Mutating an antibody Fv against a Sphingomonas antitoxin-like protein

The target was a Sphingomonas protein containing an antitoxin Xre/MbcA/ParS-like toxin-binding domain. Its site was largely helical, with a tryptophan beside a stretch rich in charged residues.

Target sequence (possibly one domain): MSEVAADETDLTKPVRRPFRKSYTKNLMPADAVARQGQITRIAWEKMREPGEAIAWLNAHDDALGGRPIDLATASVEGFAAVEAAIGARV

Starting Fv: VH: QVQLVQSGAEVKKPGSSVKVSCKASGGSFSNAIIHWVRQAPGQGLEWMGGILPSYGITDYNQRFKGRVTITADESTSTAYMELSSLRSEDTAVYYCARIVDDVESNTLDAYWGQGTLVTVSS VL: DIVMTQTPLSLSVTPGQPASISCRSSQSLLSFLGRDLLHWYLQKPGQSPQLLIYFASKRASGVPDRFSGSGSGTDFTLKISRVEAEDVGVYYCMQSVRVPDTFGQGTKLEIK

Predicted structure:
Amino acid sequence: MSEVAADETDLTKPVRRPFRKSYTKNLMPADAVARQGQITRIAWEKMREPGEAIAWLNAHDDALGGRPIDLATASVEGFAAVEAAIGARV
Amino acid sequence: QVQLVQSGAEVKKPGSSVKVSCKASGGSFSNAIIHWVRQAPGQGLEWMGGILPSYGITDYNQRFKGRVTITADESTSTAYMELSSLRSEDTAVYYCARIVDDVESNTLDAYWGQGTLVTVSS
Amino acid sequence: DIVMTQTPLSLSVTPGQPASISCRSSQSLLSFLGRDLLHWYLQKPGQSPQLLIYFASKRASGVPDRFSGSGSGTDFTLKISRVEAEDVGVYYCMQSVRVPDTFGQGTKLEIK
Repeated sequence: MSEVAADETDLTKPVRRPFRKSYTKNLMPADAVARQGQITRIAWEKMREPGEAIAWLNAHDDALGGRPIDLATASVEGFAAVEAAIGARV
Repeated sequence: QVQLVQSGAEVKKPGSSVKVSCKASGGSFSNAIIHWVRQAPGQGLEWMGGILPSYGITDYNQRFKGRVTITADESTSTAYMELSSLRSEDTAVYYCARIVDDVESNTLDAYWGQGTLVTVSS
Repeated sequence: DIVMTQTPLSLSVTPGQPASISCRSSQSLLSFLGRDLLHWYLQKPGQSPQLLIYFASKRASGVPDRFSGSGSGTDFTLKISRVEAEDVGVYYCMQSVRVPDTFGQGTKLEIK
């Protein structure tokens, strides 16, 4: 599906900063948002190098076949695979 | 071009609190870690803590024993550091820094605020 | 905490001559991704710190090639092949492999 029509009301349009951020987050299903937050907290807490852990979540991982953050967000199965990968690295 | 602009200098009495702001413009806030580093007059750099703004996840240097609280408001791209129970030894310049690690390009970018002088005196 | 030890703590250099600063960490800075999370900053007088070298050996954007970093694990070196007047300031090594992040004591570089 193409991008949802922008949440454009004339009432607030001179400044659009919240629109871009709000638009991105509001389009994900609630369970995907929850998995994204959960896997991020797990990586931060369990991997000793928080900055590098976050960078790893956002980079392609060959063994997983994609970015860990995307896999965990997309499905329960993907989440479990990423959680296992984090556990293997601790 | 990413810029970090911090709030202005403050003079505080012992026992009070200070809250320093750090506003980012340009570039994404959500994948960066915002760090707070202080520097007492004539001294080196001391890491205080950091935050991942999208989730409010923080780590702190235990040297501060819970006196530091770091928060962020992603909607305004602003991070905050609050230091409580101020002592004269807390007189320092407080810096925020935005660090972005991109594993795919194997690059690290660092952007520092201009610093905020906090003076603690009777 | 990982202790970062810099030597020397001050350095006076004739313009055009090389300079070398050592940084030793109390623990390995090698990360699970195989990168040394050791970074070098320069703080010029009256300025915020600026990143010079990251991951031990990579130059930050805009940093002249007279600056180079080397080393791995626990022993690291920053070299300036020909010191210029604009290089004056305090150089810090910094590790980001384990919380809390820690800095070396700093090396003050002056022109004599």

All structures and binding effects here were computed, not measured. H: and L: mark the binder's heavy and light chains, target residues have no prefix, and numbering is sequential along each chain. Each design was made from, and compared with, the best so far, called the incumbent.

1. H:I57->L/L:S31->N changed a CDR-H2 isoleucine lying against T40, R41 and W44, and a CDR-L1 serine hydrogen-bonded to E52. In predicted binding, the variant was severely impaired. No reliable pose emerged, so neither mutation could be singled out.

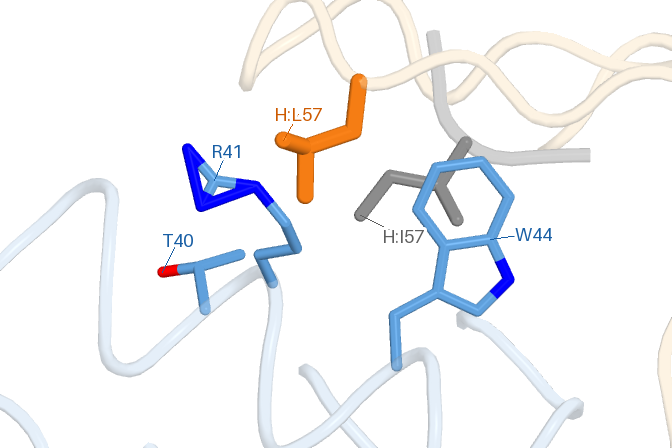
H:I57->L beside T40, R41 and W44, with the old side chain gray, the new one orange and target residues blue. Here and below, any dashes link polar atoms that lie close in one sampled model; the text follows the consensus of the predictions, so the two can differ.

2. H:Y55->L/L:F32->R replaced two aromatics. The CDR-H2 tyrosine touched Q36, G37 and T40, with a hydrogen bond to Q36 and a backbone one to R41; the CDR-L1 phenylalanine touched M47, E49, E52, W56 and R89. Versus the incumbent, the pair was predicted to bind far worse. The binder could not be placed with confidence, perhaps because both rings were lost or because arginine was unwelcome near R89.

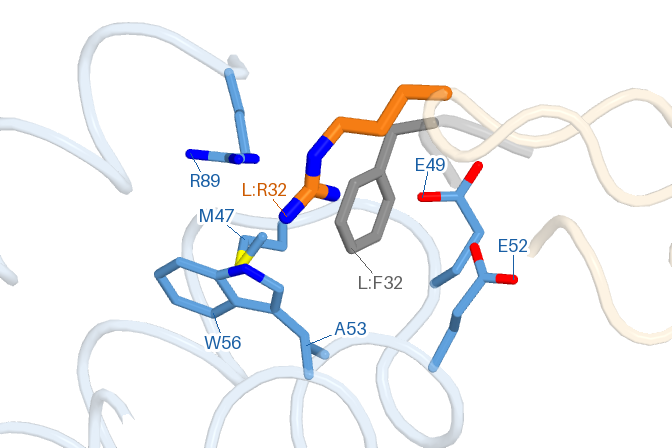
L:F32->R laid onto the earlier pose, with M47, E49, E52, A53, W56 and R89.

3. H:S28->T/L:D36->Y altered CDR-H1 and CDR-L1 residues with no persistent target contact. The pair was favorable for predicted binding, and this design became the incumbent. Neither new residue made steady contact either, leaving the gain unexplained and the credit unassigned.

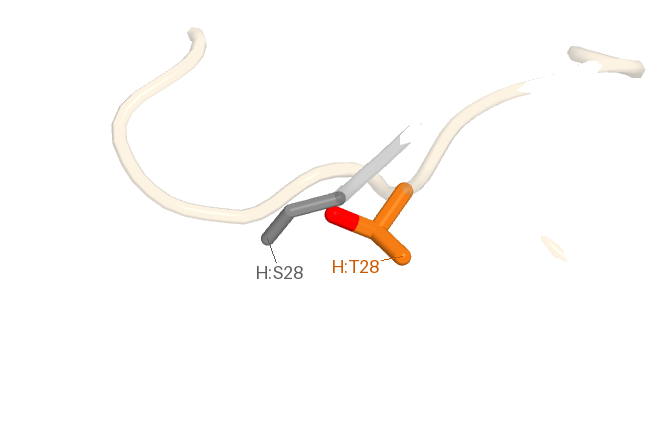
H:S28->T, with no target residue close enough to draw.

4. H:I57->L alone changed the isoleucine resting on T40, R41 and W44. Predicted affinity increased greatly, and the mutation was carried forward. Leucine kept those partners, while H:T58 gained a backbone hydrogen bond to W44, H:D59 lost its hydrogen bond to W44, and L:F32 lost contact with E49. Moving the side-chain branch outward may have let CDR-H2 settle better against the tryptophan. This cast suspicion on L:S31->N in design 1, although the backgrounds differed.

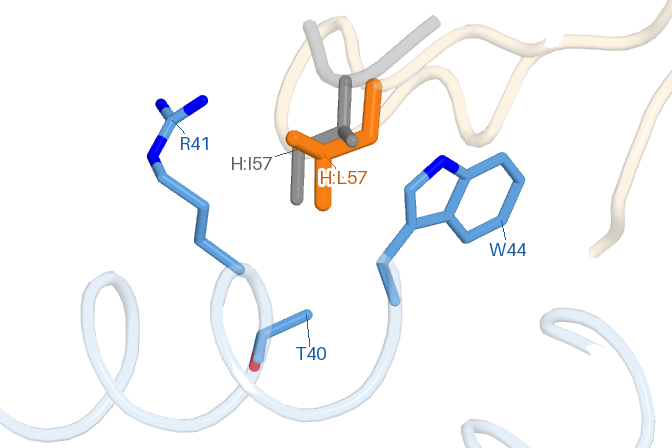
H:I57->L with T40, R41 and W44.

5. H:D101->I replaced a CDR-H3 aspartate that touched A55 and sat near the similarly charged E52. With it present, the binder's modelled hold loosened. Isoleucine touched G51, E52 and A55, and H:I33 gained contact with P50, so the contacts did not explain the loss. The aspartate may have supported the loop's shape.

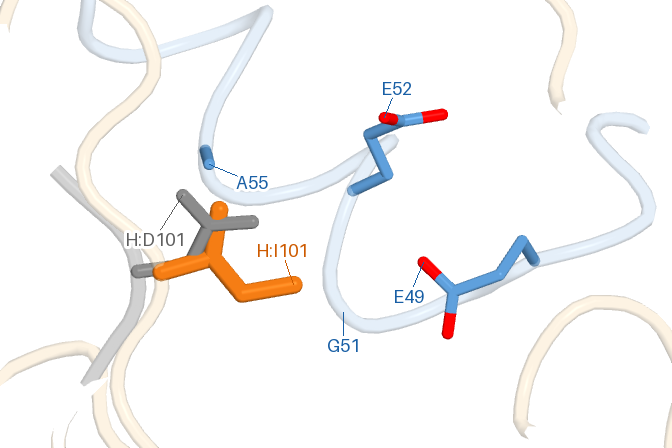
H:D101->I with E49, G51, E52 and A55.

6. L:S28->F/L:L37->M changed two CDR-L1 residues, a serine without steady contact and a leucine against E49 and E52. Together they strongly disfavored computed binding. Phenylalanine found no lasting partner, and methionine kept only E52. Losing E49 may have mattered, but neither mutation was tested alone.

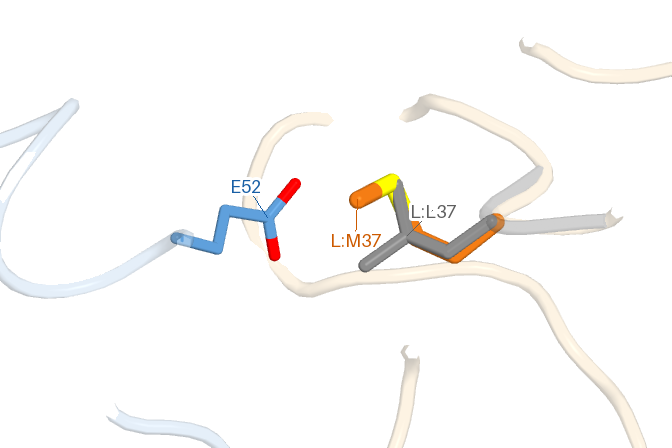
L:L37->M beside E52, with the old binder laid onto the new pose.

7. H:D101->I/H:S105->E replaced the aspartate near A55 and E52, plus a CDR-H3 serine with no regular contact. Binding-wise, the variant was predicted to be impaired. Isoleucine again met G51, E52 and A55, while glutamate engaged nothing steadily. H:I33 gained P50 and H:V103 lost A59. Given design 5, removing the aspartate was the likelier cause.

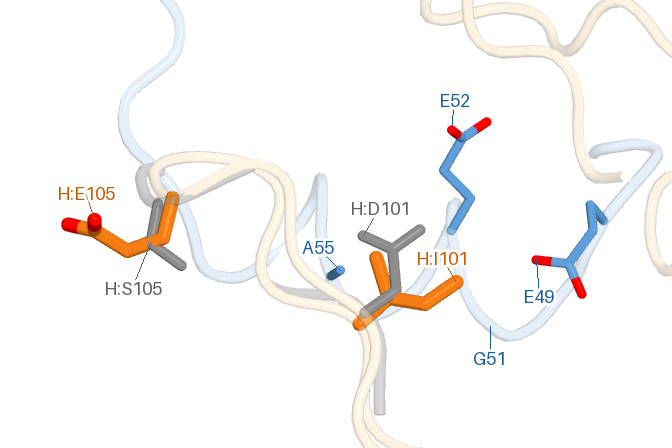
H:D101->I/H:S105->E with E49, G51, E52 and A55.

8. H:D101->I/H:A110->D removed that aspartate beside A55 and introduced another at a CDR-H3 alanine lacking steady contact. Against the incumbent, the pair bound far worse in the prediction. Isoleucine touched G51 and A55, and H:D110 had no consistent partner. H:I33 gained P50, H:D59 regained its W44 hydrogen bond, and H:V103 lost A59. Acid elsewhere in the loop apparently could not stand in for H:D101.

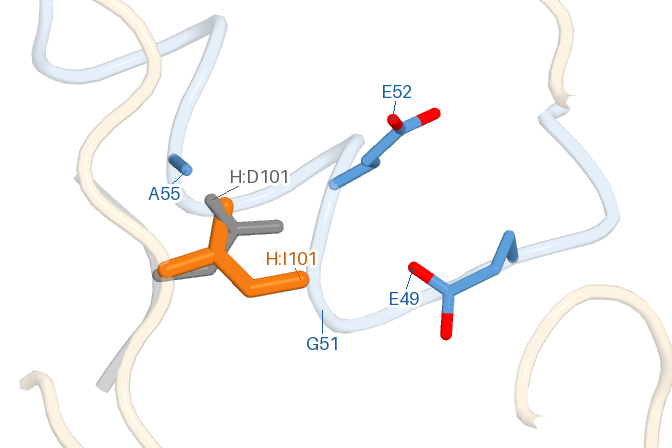
H:D101->I with E49, G51, E52 and A55, the old binder laid onto the new pose.

9. H:S105->E alone changed the serine that had no steady target partner. It was roughly neutral for predicted binding, and the incumbent stayed. Glutamate made no lasting contact either, which probably explained why its charge was tolerated.

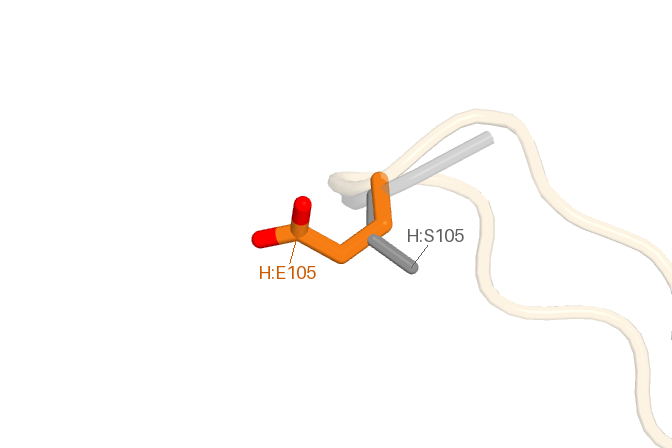
H:S105->E, with no target residue within drawing range.

10. H:L52->V shortened a CDR-H2 leucine nestled against W44 and I54. Relative to the incumbent, computed affinity decreased sharply. Valine kept W44 but no longer reached I54, and H:I33 lost W44. Leucine's extra carbon seemed to help hold this hydrophobic cluster together.

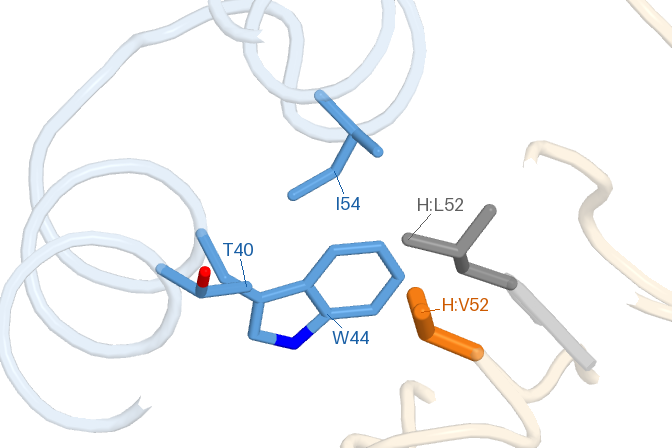
H:L52->V with T40, W44 and I54.

11. H:A110->D alone replaced the alanine that made no regular contact. With this mutation, the binder's hold was expected to loosen. Aspartate made no steady contact either, so any cause was probably indirect, such as charge disturbing the base of CDR-H3. Both mutations in design 8 had now been unfavorable separately.

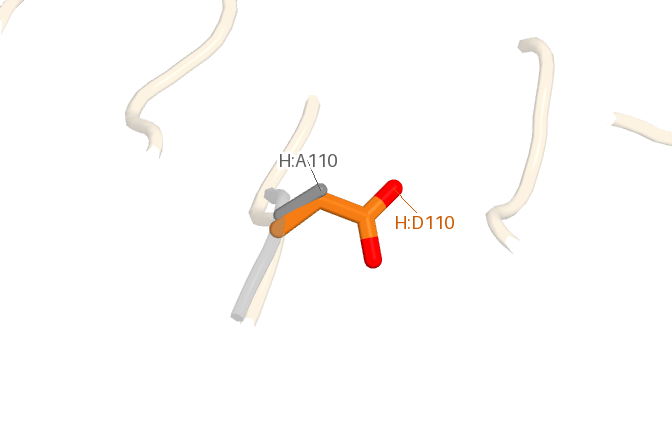
H:A110->D, with no target residue near enough to show.

12. H:S54->A/H:D101->I changed a CDR-H2 serine without persistent contact and the aspartate near A55 and E52. The combination heavily disfavored predicted binding. Alanine had no steady partner, isoleucine touched G51, E52 and A55, H:I33 gained P50, and L:F32 regained E49. The drop exceeded that of design 5, suggesting a cost to losing the serine that the contacts did not reveal.

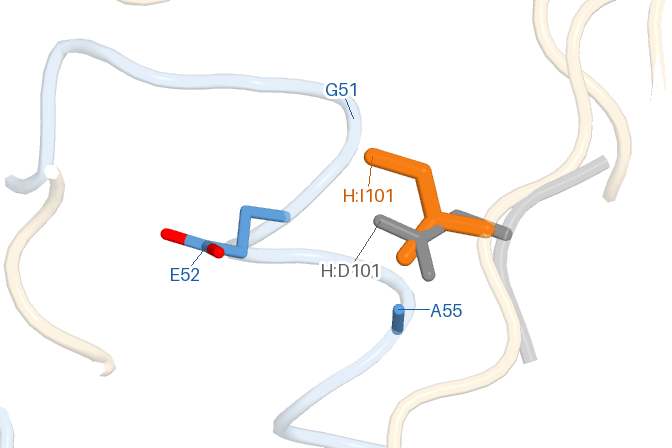
H:D101->I with G51, E52 and A55.

13. H:Y55->T replaced the tyrosine that hydrogen-bonded to Q36 and covered G37 and T40. In modelled binding, the variant was greatly impaired. Threonine only grazed T40, and was probably too short to cover the helix surface left open by G37.

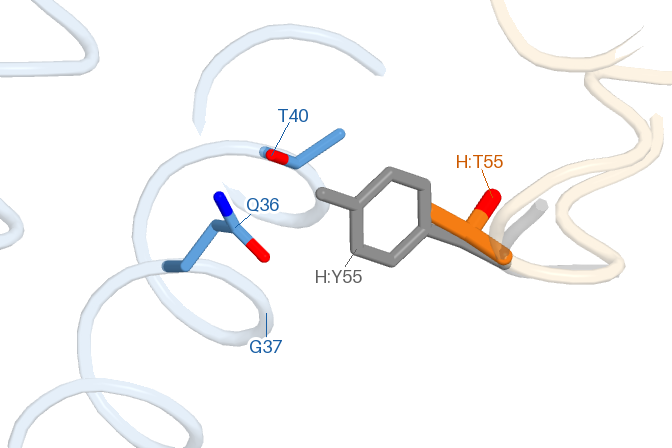
H:Y55->T with Q36, G37 and T40.

14. H:L52->Y enlarged the leucine touching W44 and I54. Versus the incumbent, it was predicted to bind worse. Tyrosine kept both partners and added T40, so lost contact was not the explanation. Its bulk or polar hydroxyl may have suited the space less well.

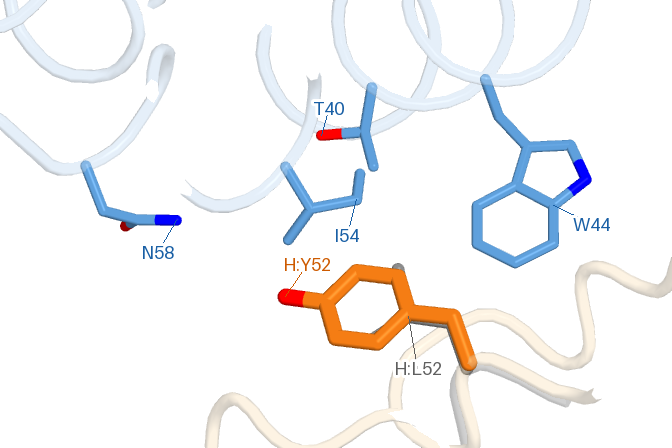
H:L52->Y with T40, W44, I54 and N58.

15. H:D101->G removed the side chain lying against A55 and near E52. It was highly unfavorable for predicted binding. No dependable pose was found, and glycine may have made CDR-H3 too flexible. Both this and isoleucine's showing fitted a structural role for the aspartate.

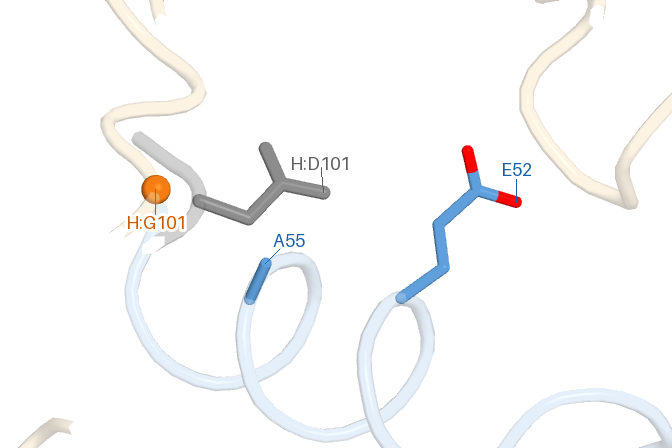
H:D101->G laid onto the earlier pose, with E52 and A55.

16. H:Y55->F took the hydroxyl off the tyrosine that bonded to Q36 and rested on G37 and T40. Predicted affinity was about maintained, and the incumbent stayed. Phenylalanine lay against all three residues without the hydrogen bond. Set beside threonine, this suggested that the ring mattered more than the hydroxyl.

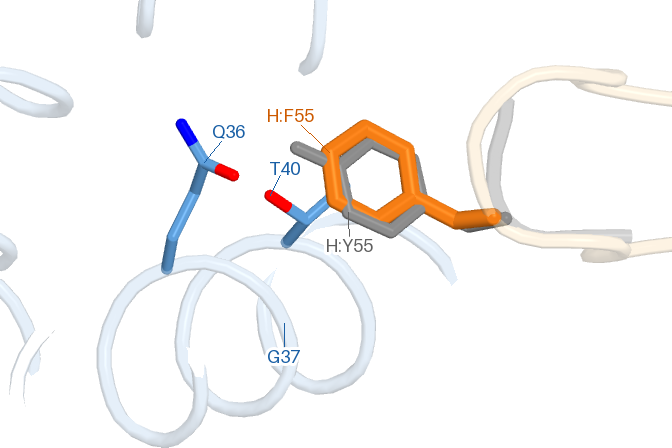
H:Y55->F with Q36, G37 and T40.

The overall best was design 4, carrying H:S28->T/H:I57->L/L:D36->Y. It was predicted to bind far better than the start, with moderate confidence in the modelled interface.

Final Fv: VH: QVQLVQSGAEVKKPGSSVKVSCKASGGTFSNAIIHWVRQAPGQGLEWMGGILPSYGLTDYNQRFKGRVTITADESTSTAYMELSSLRSEDTAVYYCARIVDDVESNTLDAYWGQGTLVTVSS VL: DIVMTQTPLSLSVTPGQPASISCRSSQSLLSFLGRYLLHWYLQKPGQSPQLLIYFASKRASGVPDRFSGSGSGTDFTLKISRVEAEDVGVYYCMQSVRVPDTFGQGTKLEIK

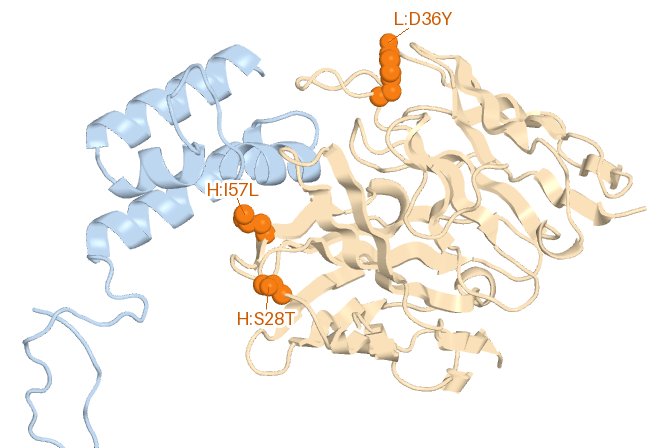
The whole final complex, with the target pale blue, the binder pale orange and the side chains of H:S28->T/H:I57->L/L:D36->Y as orange spheres.

The predictions favored well-fitted hydrophobic side chains in CDR-H2: H:L57 against T40, R41 and W44, H:L52 spanning W44 and I54, and an aromatic ring at H:Y55 over G37 and T40. In CDR-H3 they preferred H:D101 to isoleucine or glycine despite nearby E52, and tolerated glutamate at H:S105. They also favored H:T28 and L:Y36 as a pair, for no visible reason.

On the light chain, the best model surrounded E52 with a hydrogen bond from L:S31, a salt bridge from L:R35 and nonpolar contact from L:F32, L:L33 and L:L37. None of these was mutated alone, so their individual importance remained uncertain. The changes to avoid, by these predictions, were shrinking or enlarging H:L52, removing the H:Y55 ring, putting acid at H:A110, and trading H:D101 away merely to relieve an apparent charge clash.